Scientist: This site on an Oceanospirillales oxidoreductase mixes aromatic rings with charged side chains. How does a binder cover the rings without leaving the charges stranded?

The target is MAKLIDRQQLLSNDPWHFADDEQAVTEYAIVPLKRWLEQRDDLLALAQQGKLGVHFNSDETADQLGEDAALMARISIDFPKFSDGRGYSTARLLRQSFGYQGELQASGDVLIDQLFYMLRCGFDRFALRDDQDIDDALAAFSTFSVSYQSDVNDPRPLFRRRS

The starting 73-residue minibinder is MTNIEMYEAVKKYYEENEGKLDKHKRIYIKRSLKDYEELRELIENGEYTEYVLGLKYVIDDMIIFFYYNLVKR

Modelled complex:
């Protein structure tokens, strides 16, 4: 991960790592969704221990993981371009339709001006592109944090919370 | 109130208040207004790709958010 942040800080002690199809799966591996689907029985013990994550490519959908989302301690979603909106839909469905409560990471082409979109869709981990300033990104989160929360931090739409 | 009416109100708010907004509010509002305009043009031209529809959802949400939390407030 280039520069992994949450809403508050750089996560320099993050234990997670991506494992492609050729790598042995160890604790805190984020595996491709396809590998989870093919090797579910072999990976289940790690998932139940809170030590397995899944990575979604931009063409994979939330329903492919479905109820197994509850088994994942970390889900990573790829943004191959900032203009690709499919990852926003996947995140929203995981949070709202499948009730995912674990860590949700935006990976790939993650820019400062997209962070609020991502926050509103349920992301709480952000693997910033290498050319993005960490301090500027962290400051950007505080712009609306006092009076306005994402759907993830409070799943009710903002106007319903005010009734 | 329709999404287009909320967009127009947010746009007017931004034009009248740009100088009073902090940097990050300007970045987020300006980005959302621009994306709304571009997506609306693409949709009017019949371009309903999964990329466009995914962005449309979050941008519509952002326009509603700005309307109720900056304009209406």
């Amino acid at each position: 991960m280039a520069k992994l942040i949450d809403r508050q800080q750089l996560l320099s002690n993050d234990p997670w790592h991506f494992a492609d199809d050729e790598q042995a799966v160890t604790e805190y591996a984020i595996v491709p969704l396809k590998r989870w689907l093919e090797q579910r029985d072999d990976l289940l013990a790690l998932a139940q221990q809170g030590k397995l994550g899944v990575h979604f490519n931009s063409d994979e959908t939330a329903d492919q993981l479905g109820e197994d989302a509850a088994l994942m301690a970390r889900i990573s979603i790829d943004f191959p371009k900032f203009s690709d909106g499919r990852g926003y839909s996947t995140a929203r469905l995981l949070r709202q339709s499948f009730g995912y409560q674990g860590e949700l990471q935006a990976s790939g082409d993650v820019l400062i001006d997209q962070l609020f979109y991502m926050l509103r869709c349920g992301f709480d981990r952000f693997a910033l592109r290498d050319d993005q300033d960490i301090d500027d990104a962290l400051a950007a989160f505080s712009t609306f944090s006092v009076s306005y929360q994402s759907d993830v931090n409070d799943p009710r739409p903002l106007f319903r919370r005010r009734s | 109130m329709t999404n287009i009416e909320m967009y127009e109100a947010v746009k007017k708010y931004y034009e009248e208040n740009e100088g009073k907004l902090d940097k990050h509010k300007r970045i987020y509002i300006k980005r959302s207004l621009k994306d709304y305009e571009e997506l609306r043009e693409l949709i009017e031209n019949g371009e309903y790709t999964e990329y466009v529809l995914g962005l449309k959802y979050v941008i519509d949400d952002m326009i509603i958010f700005f309307y109720y939390n900056l304009v209406k407030r």

Colleague: It uses its second and third helices. All structures and binding changes here come from computation, not laboratory measurement. Edits are always in the binder, and residues numbered above 73 are always the target's. Each trial edits the template, the best design so far.

Scientist: Does Lys25→Arg/Phe65→Val bind more tightly or more loosely?

Colleague: Far more loosely, by prediction, with no reliable pose. Lys25 lies against Thr143 and Phe144, while Phe65 covers Phe116, Arg120, Phe144 and Leu158. Valine may leave that patch exposed, though either edit could be responsible.

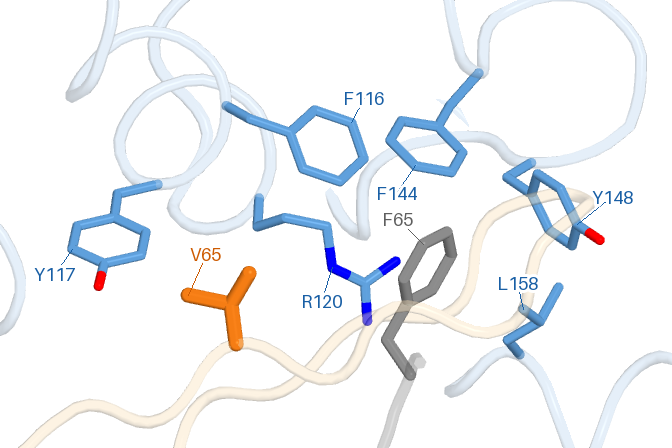
Phe65→Val overlaid on the earlier pose near Phe116 and Phe144, with the old side chain gray, the new orange and target residues blue. These views use one predicted model apiece and draw its polar contacts as dashes; the text goes by what most predictions agree on, which may be fewer bonds.

Scientist: Does Lys25→Gly/Leu70→Phe hurt binding?

Colleague: Yes, predicted binding suffers greatly. Both original residues touch Phe144, and the variant cannot be placed confidently. Glycine may loosen helix 2, or phenylalanine may crowd the target's ring.

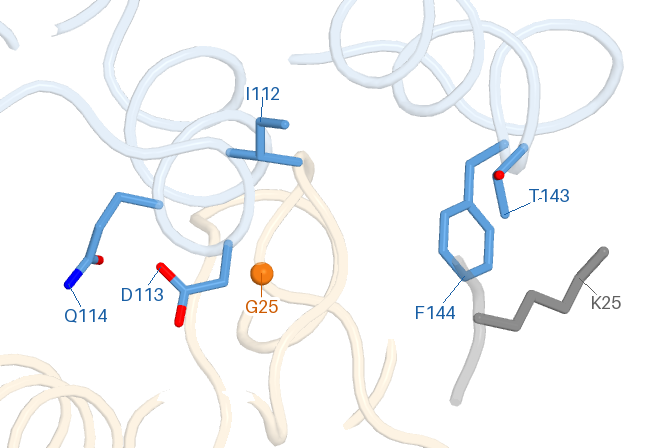
Lys25→Gly overlaid on the earlier pose near Thr143 and Phe144.

Scientist: What affinity change is expected for Lys23→His/Tyr28→Asp?

Colleague: A large decrease, again without a dependable pose. Lys23 forms a salt bridge with Asp136, and Tyr28 sits among Asp113, Phe116, Ala140 and Phe144. Aspartate probably suits neither those nonpolar surfaces nor the neighboring acid.

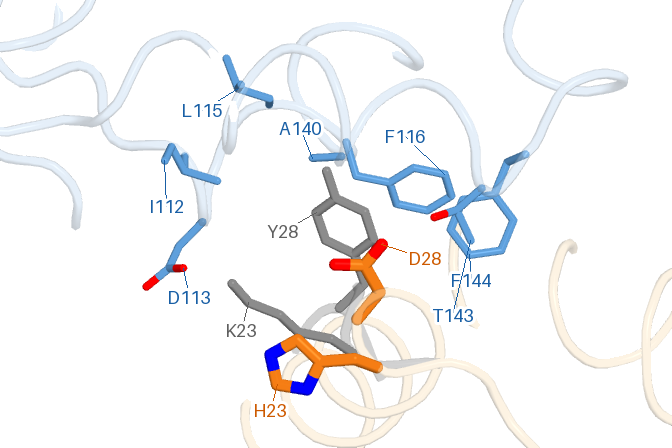
Lys23→His/Tyr28→Asp with Asp113, Phe116 and Phe144.

Scientist: Is Asp22→Ser/Glu50→Arg predicted to bind more strongly?

Colleague: No, it appears comparable, so the template stays. Loop residue 22 only grazes Thr143 either way. Position 50 still rests against Arg86, despite now bringing a like charge close.

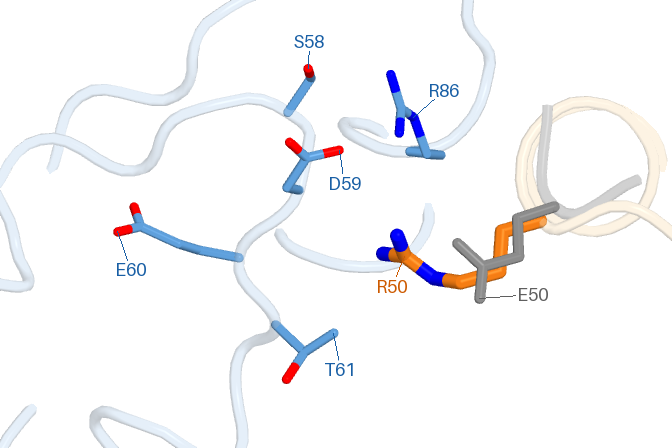
Glu50→Arg with the target's Glu60 and Arg86.

Scientist: Is His24→Phe/Tyr28→Phe worse at binding?

Colleague: No, it's predicted to be better, and becomes the template. On helix 2, Phe24 gives up histidine's hydrogen bonds to Asp136 but lies across Asp136, Ala139, Ala140 and Thr143. Phe28 keeps tyrosine's contacts and adds Thr143, which also gains hydrogen bonds from Asp22 and Lys25. Nonpolar rings may seat this helix better, though the credit belongs to the pair.

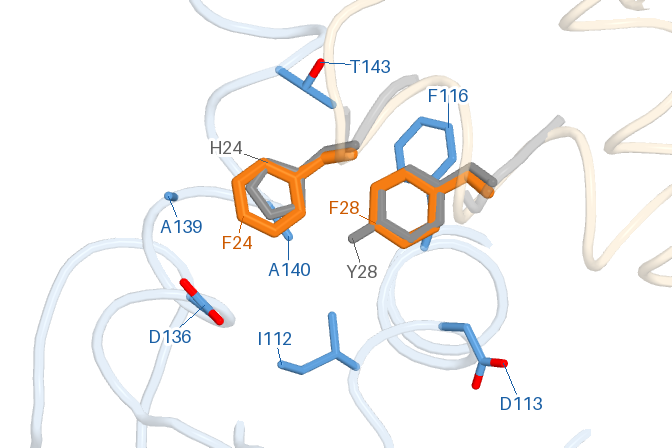
His24→Phe/Tyr28→Phe with Phe116, Asp136, Ala140 and Thr143.

Scientist: Relative to that template, is Ile59→Phe/Asp61→Ile tighter or looser?

Colleague: Looser, in the model. On helix 3, Phe59 reaches Tyr88 as well as Tyr117, but Ile61 forfeits the salt bridge to Arg120, and the binder shifts. The added packing apparently cannot compensate.

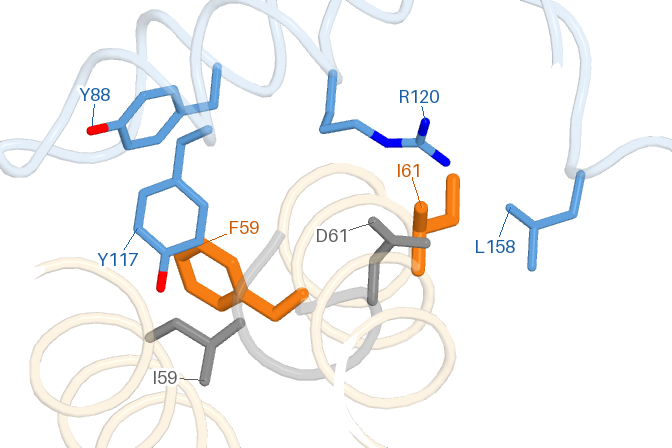
Ile59→Phe/Asp61→Ile with Tyr88, Tyr117 and Arg120.

Scientist: Does Ile27→Leu/Arg31→Phe tighten or loosen binding?

Colleague: It loosens predicted binding. Leu27 still touches Asp113, and Phe31 meets Phe82, Asp113, Gln114 and Tyr117. But arginine's salt bridge to Asp113 and hydrogen bond to the Phe82 backbone disappear, a plausible cost.

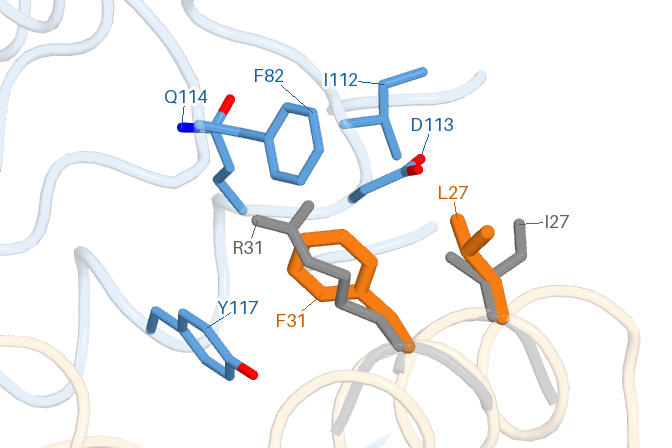
Ile27→Leu/Arg31→Phe with Phe82, Asp113 and Tyr117.

Scientist: Would Leu53→Ser/Val58→Tyr harm binding?

Colleague: Yes, modelled binding suffers badly. Val58 nestles among Tyr88, Tyr117 and Cys121, whereas tyrosine trades Tyr117 for Arg92, suggesting it is too bulky. Lys25 also loses its hydrogen bonds to Thr143. Position 53 makes no lasting contact, though serine could disturb the fold.

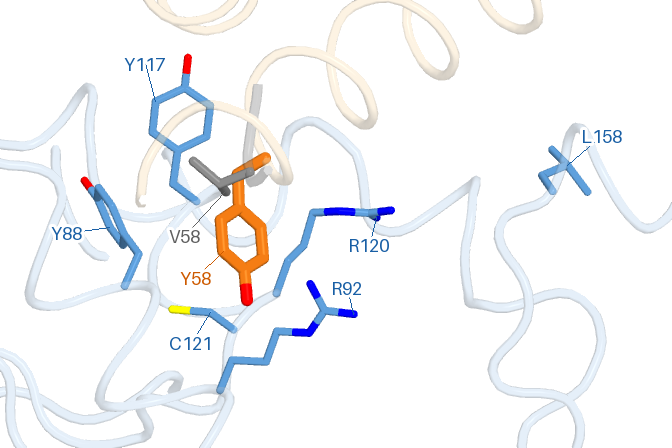
Val58→Tyr with Tyr88, Arg92, Tyr117 and Cys121.

Scientist: What should Phe28→Leu/Asp61→Pro do to affinity?

Colleague: A decrease is expected. Leu28 gains Tyr117 but leaves Asp113, Ala140 and Thr143, and the nearby hydrogen bonds to Thr143 vanish. Proline removes the Arg120 salt bridge and may distort helix 3.

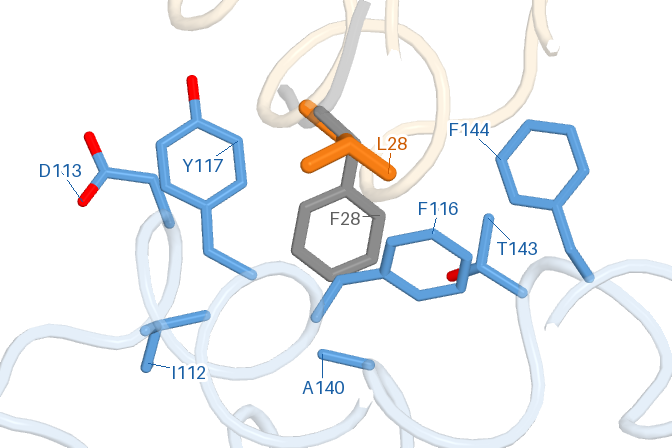
Phe28→Leu with Phe116, Tyr117 and Phe144.

Scientist: Is Glu50→Gln/Tyr51→Trp predicted to strengthen binding?

Colleague: No, it looks comparable and is not kept. Gln50 stays against Arg86. Trp51 lies on Ser83 and Asp84, giving up tyrosine's hydrogen bond to Arg86 at no evident net cost.

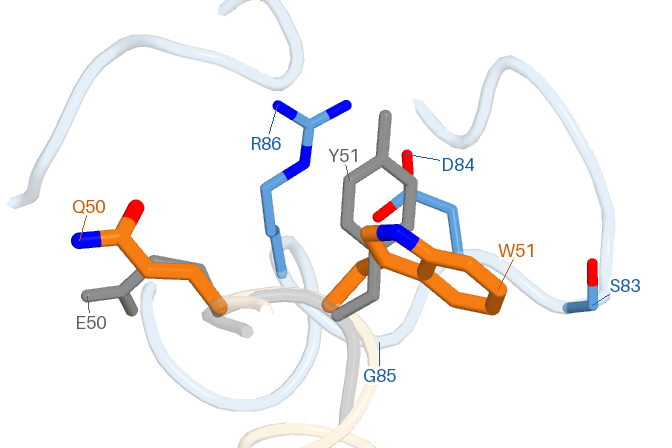
Glu50→Gln/Tyr51→Trp with Ser83, Asp84 and Arg86.

Scientist: Is Glu50→Pro/Tyr51→Ser worse than the template?

Colleague: No, it's predicted to be far better, and both edits carry forward. Pro50 keeps the Arg86 contact, while Ser51 replaces tyrosine's contacts with a hydrogen bond to the Gly85 backbone. A small side chain may allow a closer approach, and proline often suits the beginning of a helix. Their contributions aren't separated.

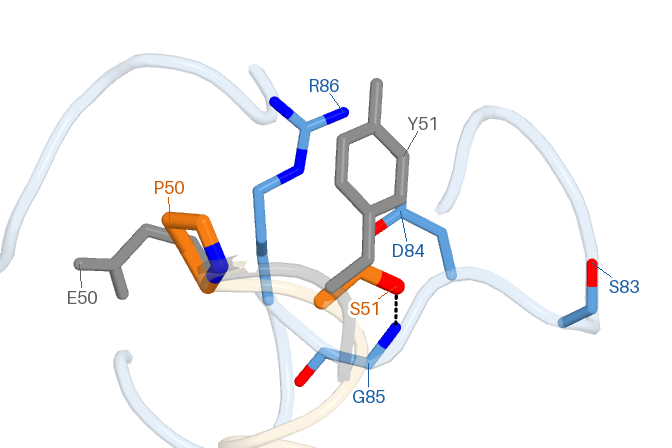
Glu50→Pro/Tyr51→Ser with Asp84, Gly85 and Arg86.

Scientist: Is Ser32→Thr/Asn69→Ile a tighter or looser binder?

Colleague: Neither; computed affinity roughly matches the template, which stays. Position 32 still just brushes Tyr117, and position 69 exchanges Val146 for Phe144 and Tyr148, seemingly an even trade.

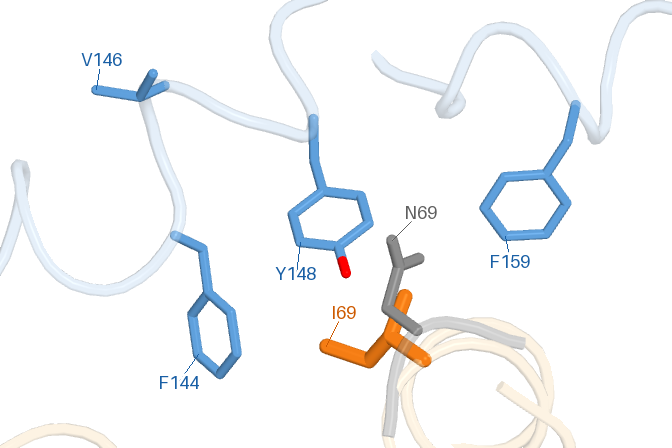
Asn69→Ile with Phe144, Val146 and Tyr148.

Scientist: Does Ile27→Arg/Phe28→Val hold more tightly or more loosely?

Colleague: Neither; it's predicted to bind about as well, and isn't adopted. Val28 retains only Phe116 and Phe144, and Lys23 loses its salt bridge. Arg27 touches Ile112 and forms a salt bridge with Asp113, perhaps offsetting those losses.

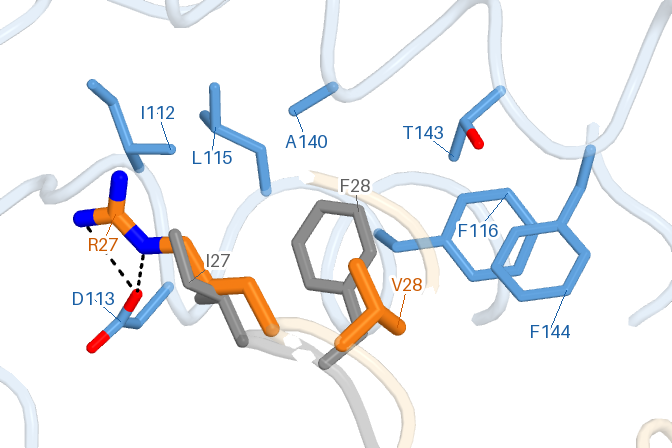
Ile27→Arg/Phe28→Val with Ile112, Asp113 and Phe116.

Scientist: Does Phe28→Val/Leu55→Ile hurt?

Colleague: Yes, predicted binding suffers. Val28 sheds the same contacts, now without Arg27 as possible compensation. Ile55 keeps Gly85 but loses Tyr88, so both edits may contribute.

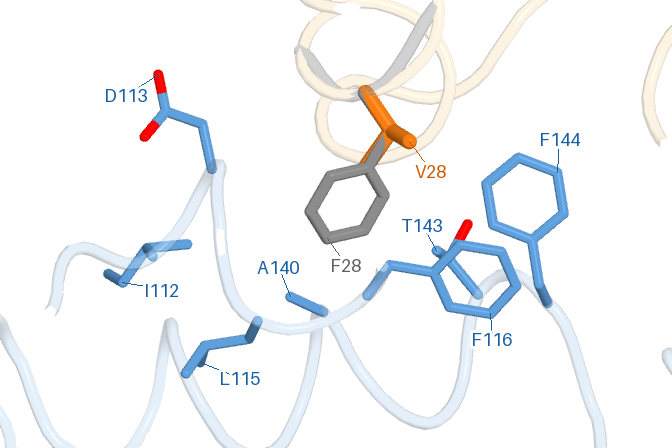
Phe28→Val with Phe116, Ala140 and Phe144.

Scientist: What change is expected from Tyr57→Met/Phe65→Tyr?

Colleague: None to speak of, so the template stands. Met57 keeps Arg92 and adds Tyr88. Tyr65 keeps Phe116 and swaps Arg120 and Val146 for Phe144, suggesting either ring can serve.

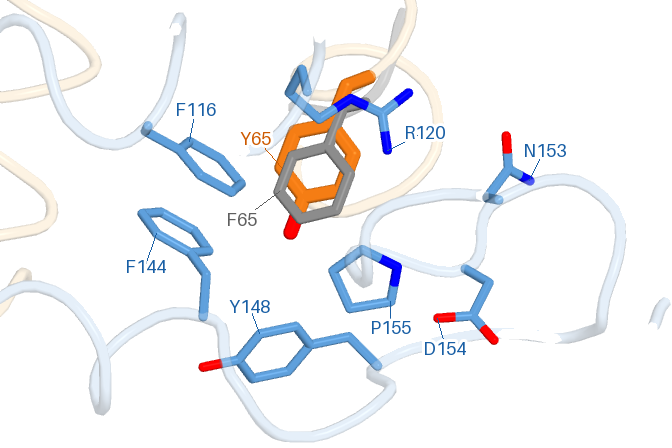
Phe65→Tyr with Phe116, Arg120 and Phe144.

Scientist: Is Glu44→Gln/Val58→Pro predicted to bind more strongly?

Colleague: No, it appears far weaker. Position 44 has no consistent target partner. Pro58 loses Tyr88 and Cys121, and the binder moves, breaking the contacts of Pro50 and Ser51. Proline this deep in helix 3 probably distorts it.

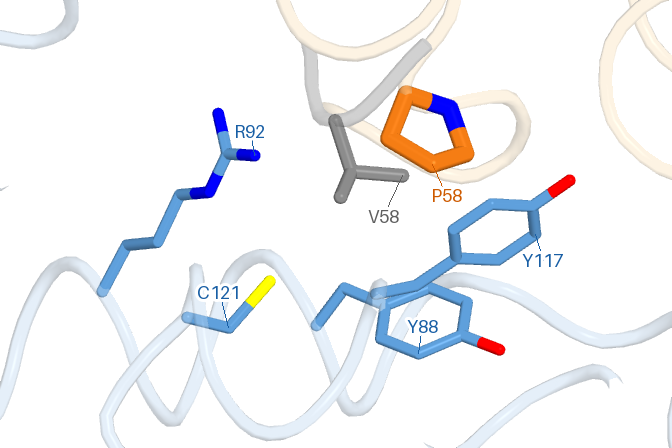
Val58→Pro with Tyr88, Tyr117 and Cys121.

Scientist: Is Leu55→Met/Met62→Ala a worse binder?

Colleague: No, it's modelled as better, and becomes the template. Met55 adds Ser83 and Asp84 to leucine's Gly85 and Tyr88, while little Ala62 still touches Phe116 and Tyr117. Ser51 gains a hydrogen bond to Asp84 and Phe28 reaches Leu115, although Val58 leaves Cys121 and Ile59 leaves Tyr117. More reach at 55 with less bulk at 62 may help the helix settle.

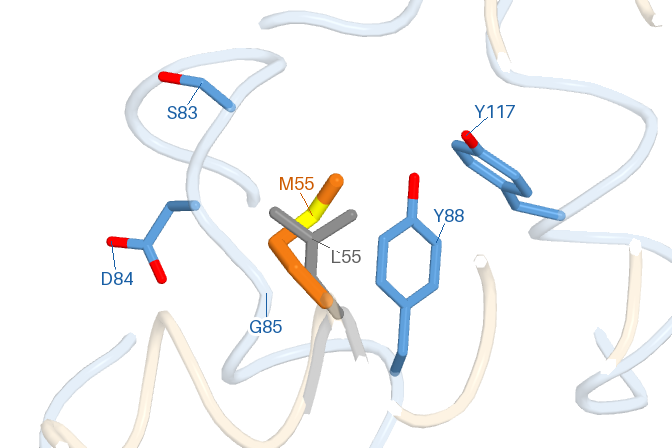
Leu55→Met with Ser83, Asp84, Gly85 and Tyr88.

Scientist: Against that template, is Asp22→Gln/Arg31→Trp tighter or looser?

Colleague: Looser, by prediction. Gln22 preserves the hydrogen bond to Thr143, but Trp31 loses Tyr117 and the Asp113 salt bridge. Lys23 and Lys25 lose polar contacts too. Again, a ring seems a poor substitute for this arginine.

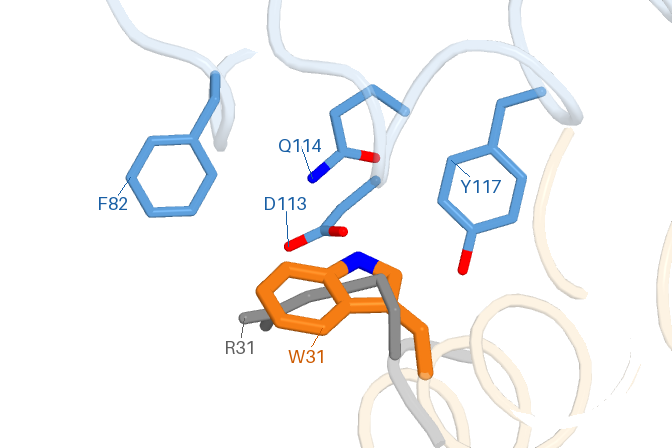
Arg31→Trp with Asp113 and Tyr117.

Scientist: Which way does Phe28→Tyr/Leu70→Asp move binding?

Colleague: It's predicted to be far looser, with no trustworthy pose. The starting design accommodates Tyr28, so suspicion falls mainly on Asp70, which puts a charge where leucine meets Phe144.

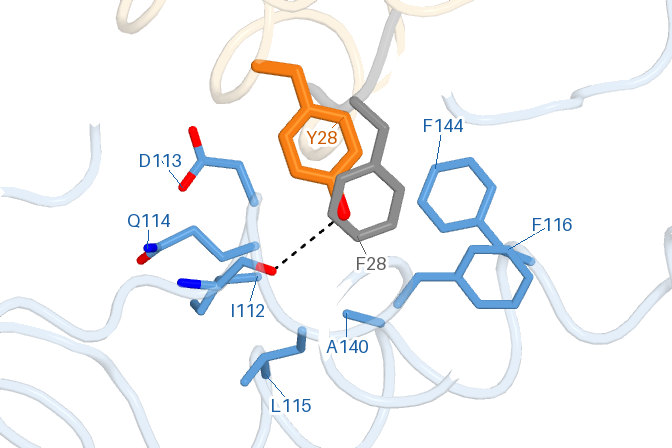
Phe28→Tyr with Asp113, Phe116 and Phe144.

Scientist: Which design is best overall?

Colleague: The one carrying His24→Phe/Tyr28→Phe/Glu50→Pro/Tyr51→Ser/Leu55→Met/Met62→Ala. It has a confidently modelled interface and is predicted to bind far better than the start.

Its sequence is MTNIEMYEAVKKYYEENEGKLDKFKRIFIKRSLKDYEELRELIENGEYTPSVLGMKYVIDDAIIFFYYNLVKR

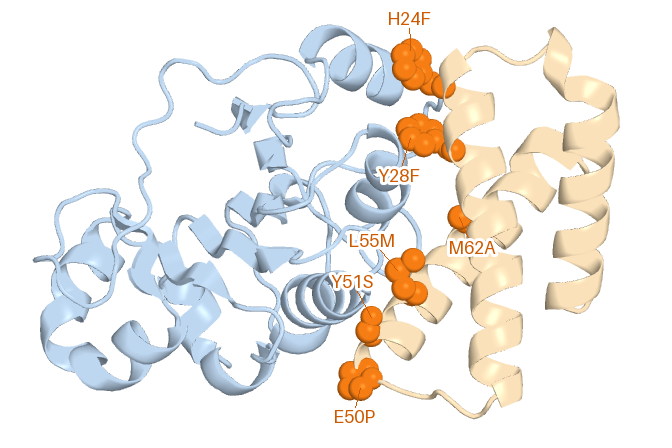
The final complex, with the target pale blue, the binder pale orange and side chains that differ from the start as orange spheres.

Scientist: So what does this target want from a binder?

Colleague: Paired edits make single positions a matter of inference, but the predictions favor nonpolar packing bordered by matched charges. On helix 2, that means phenylalanines at 24 and 28 over the Ala140 and Thr143 patch, with Arg31 paired to Asp113. On helix 3, they favor proline and a small hydrogen-bonding residue at 50 and 51, flexible methionine at 55, compact residues at 58 and 62, and Asp61 opposite Arg120. A ring at 65 and leucine at 70 help cover Phe116 and Phe144.

They disfavor acids at 28 or 70, rings replacing Arg31, tyrosine at 58, and proline at 58 or 61. Extra packing does not appear to repay leaving Asp113 or Arg120 without a charged partner.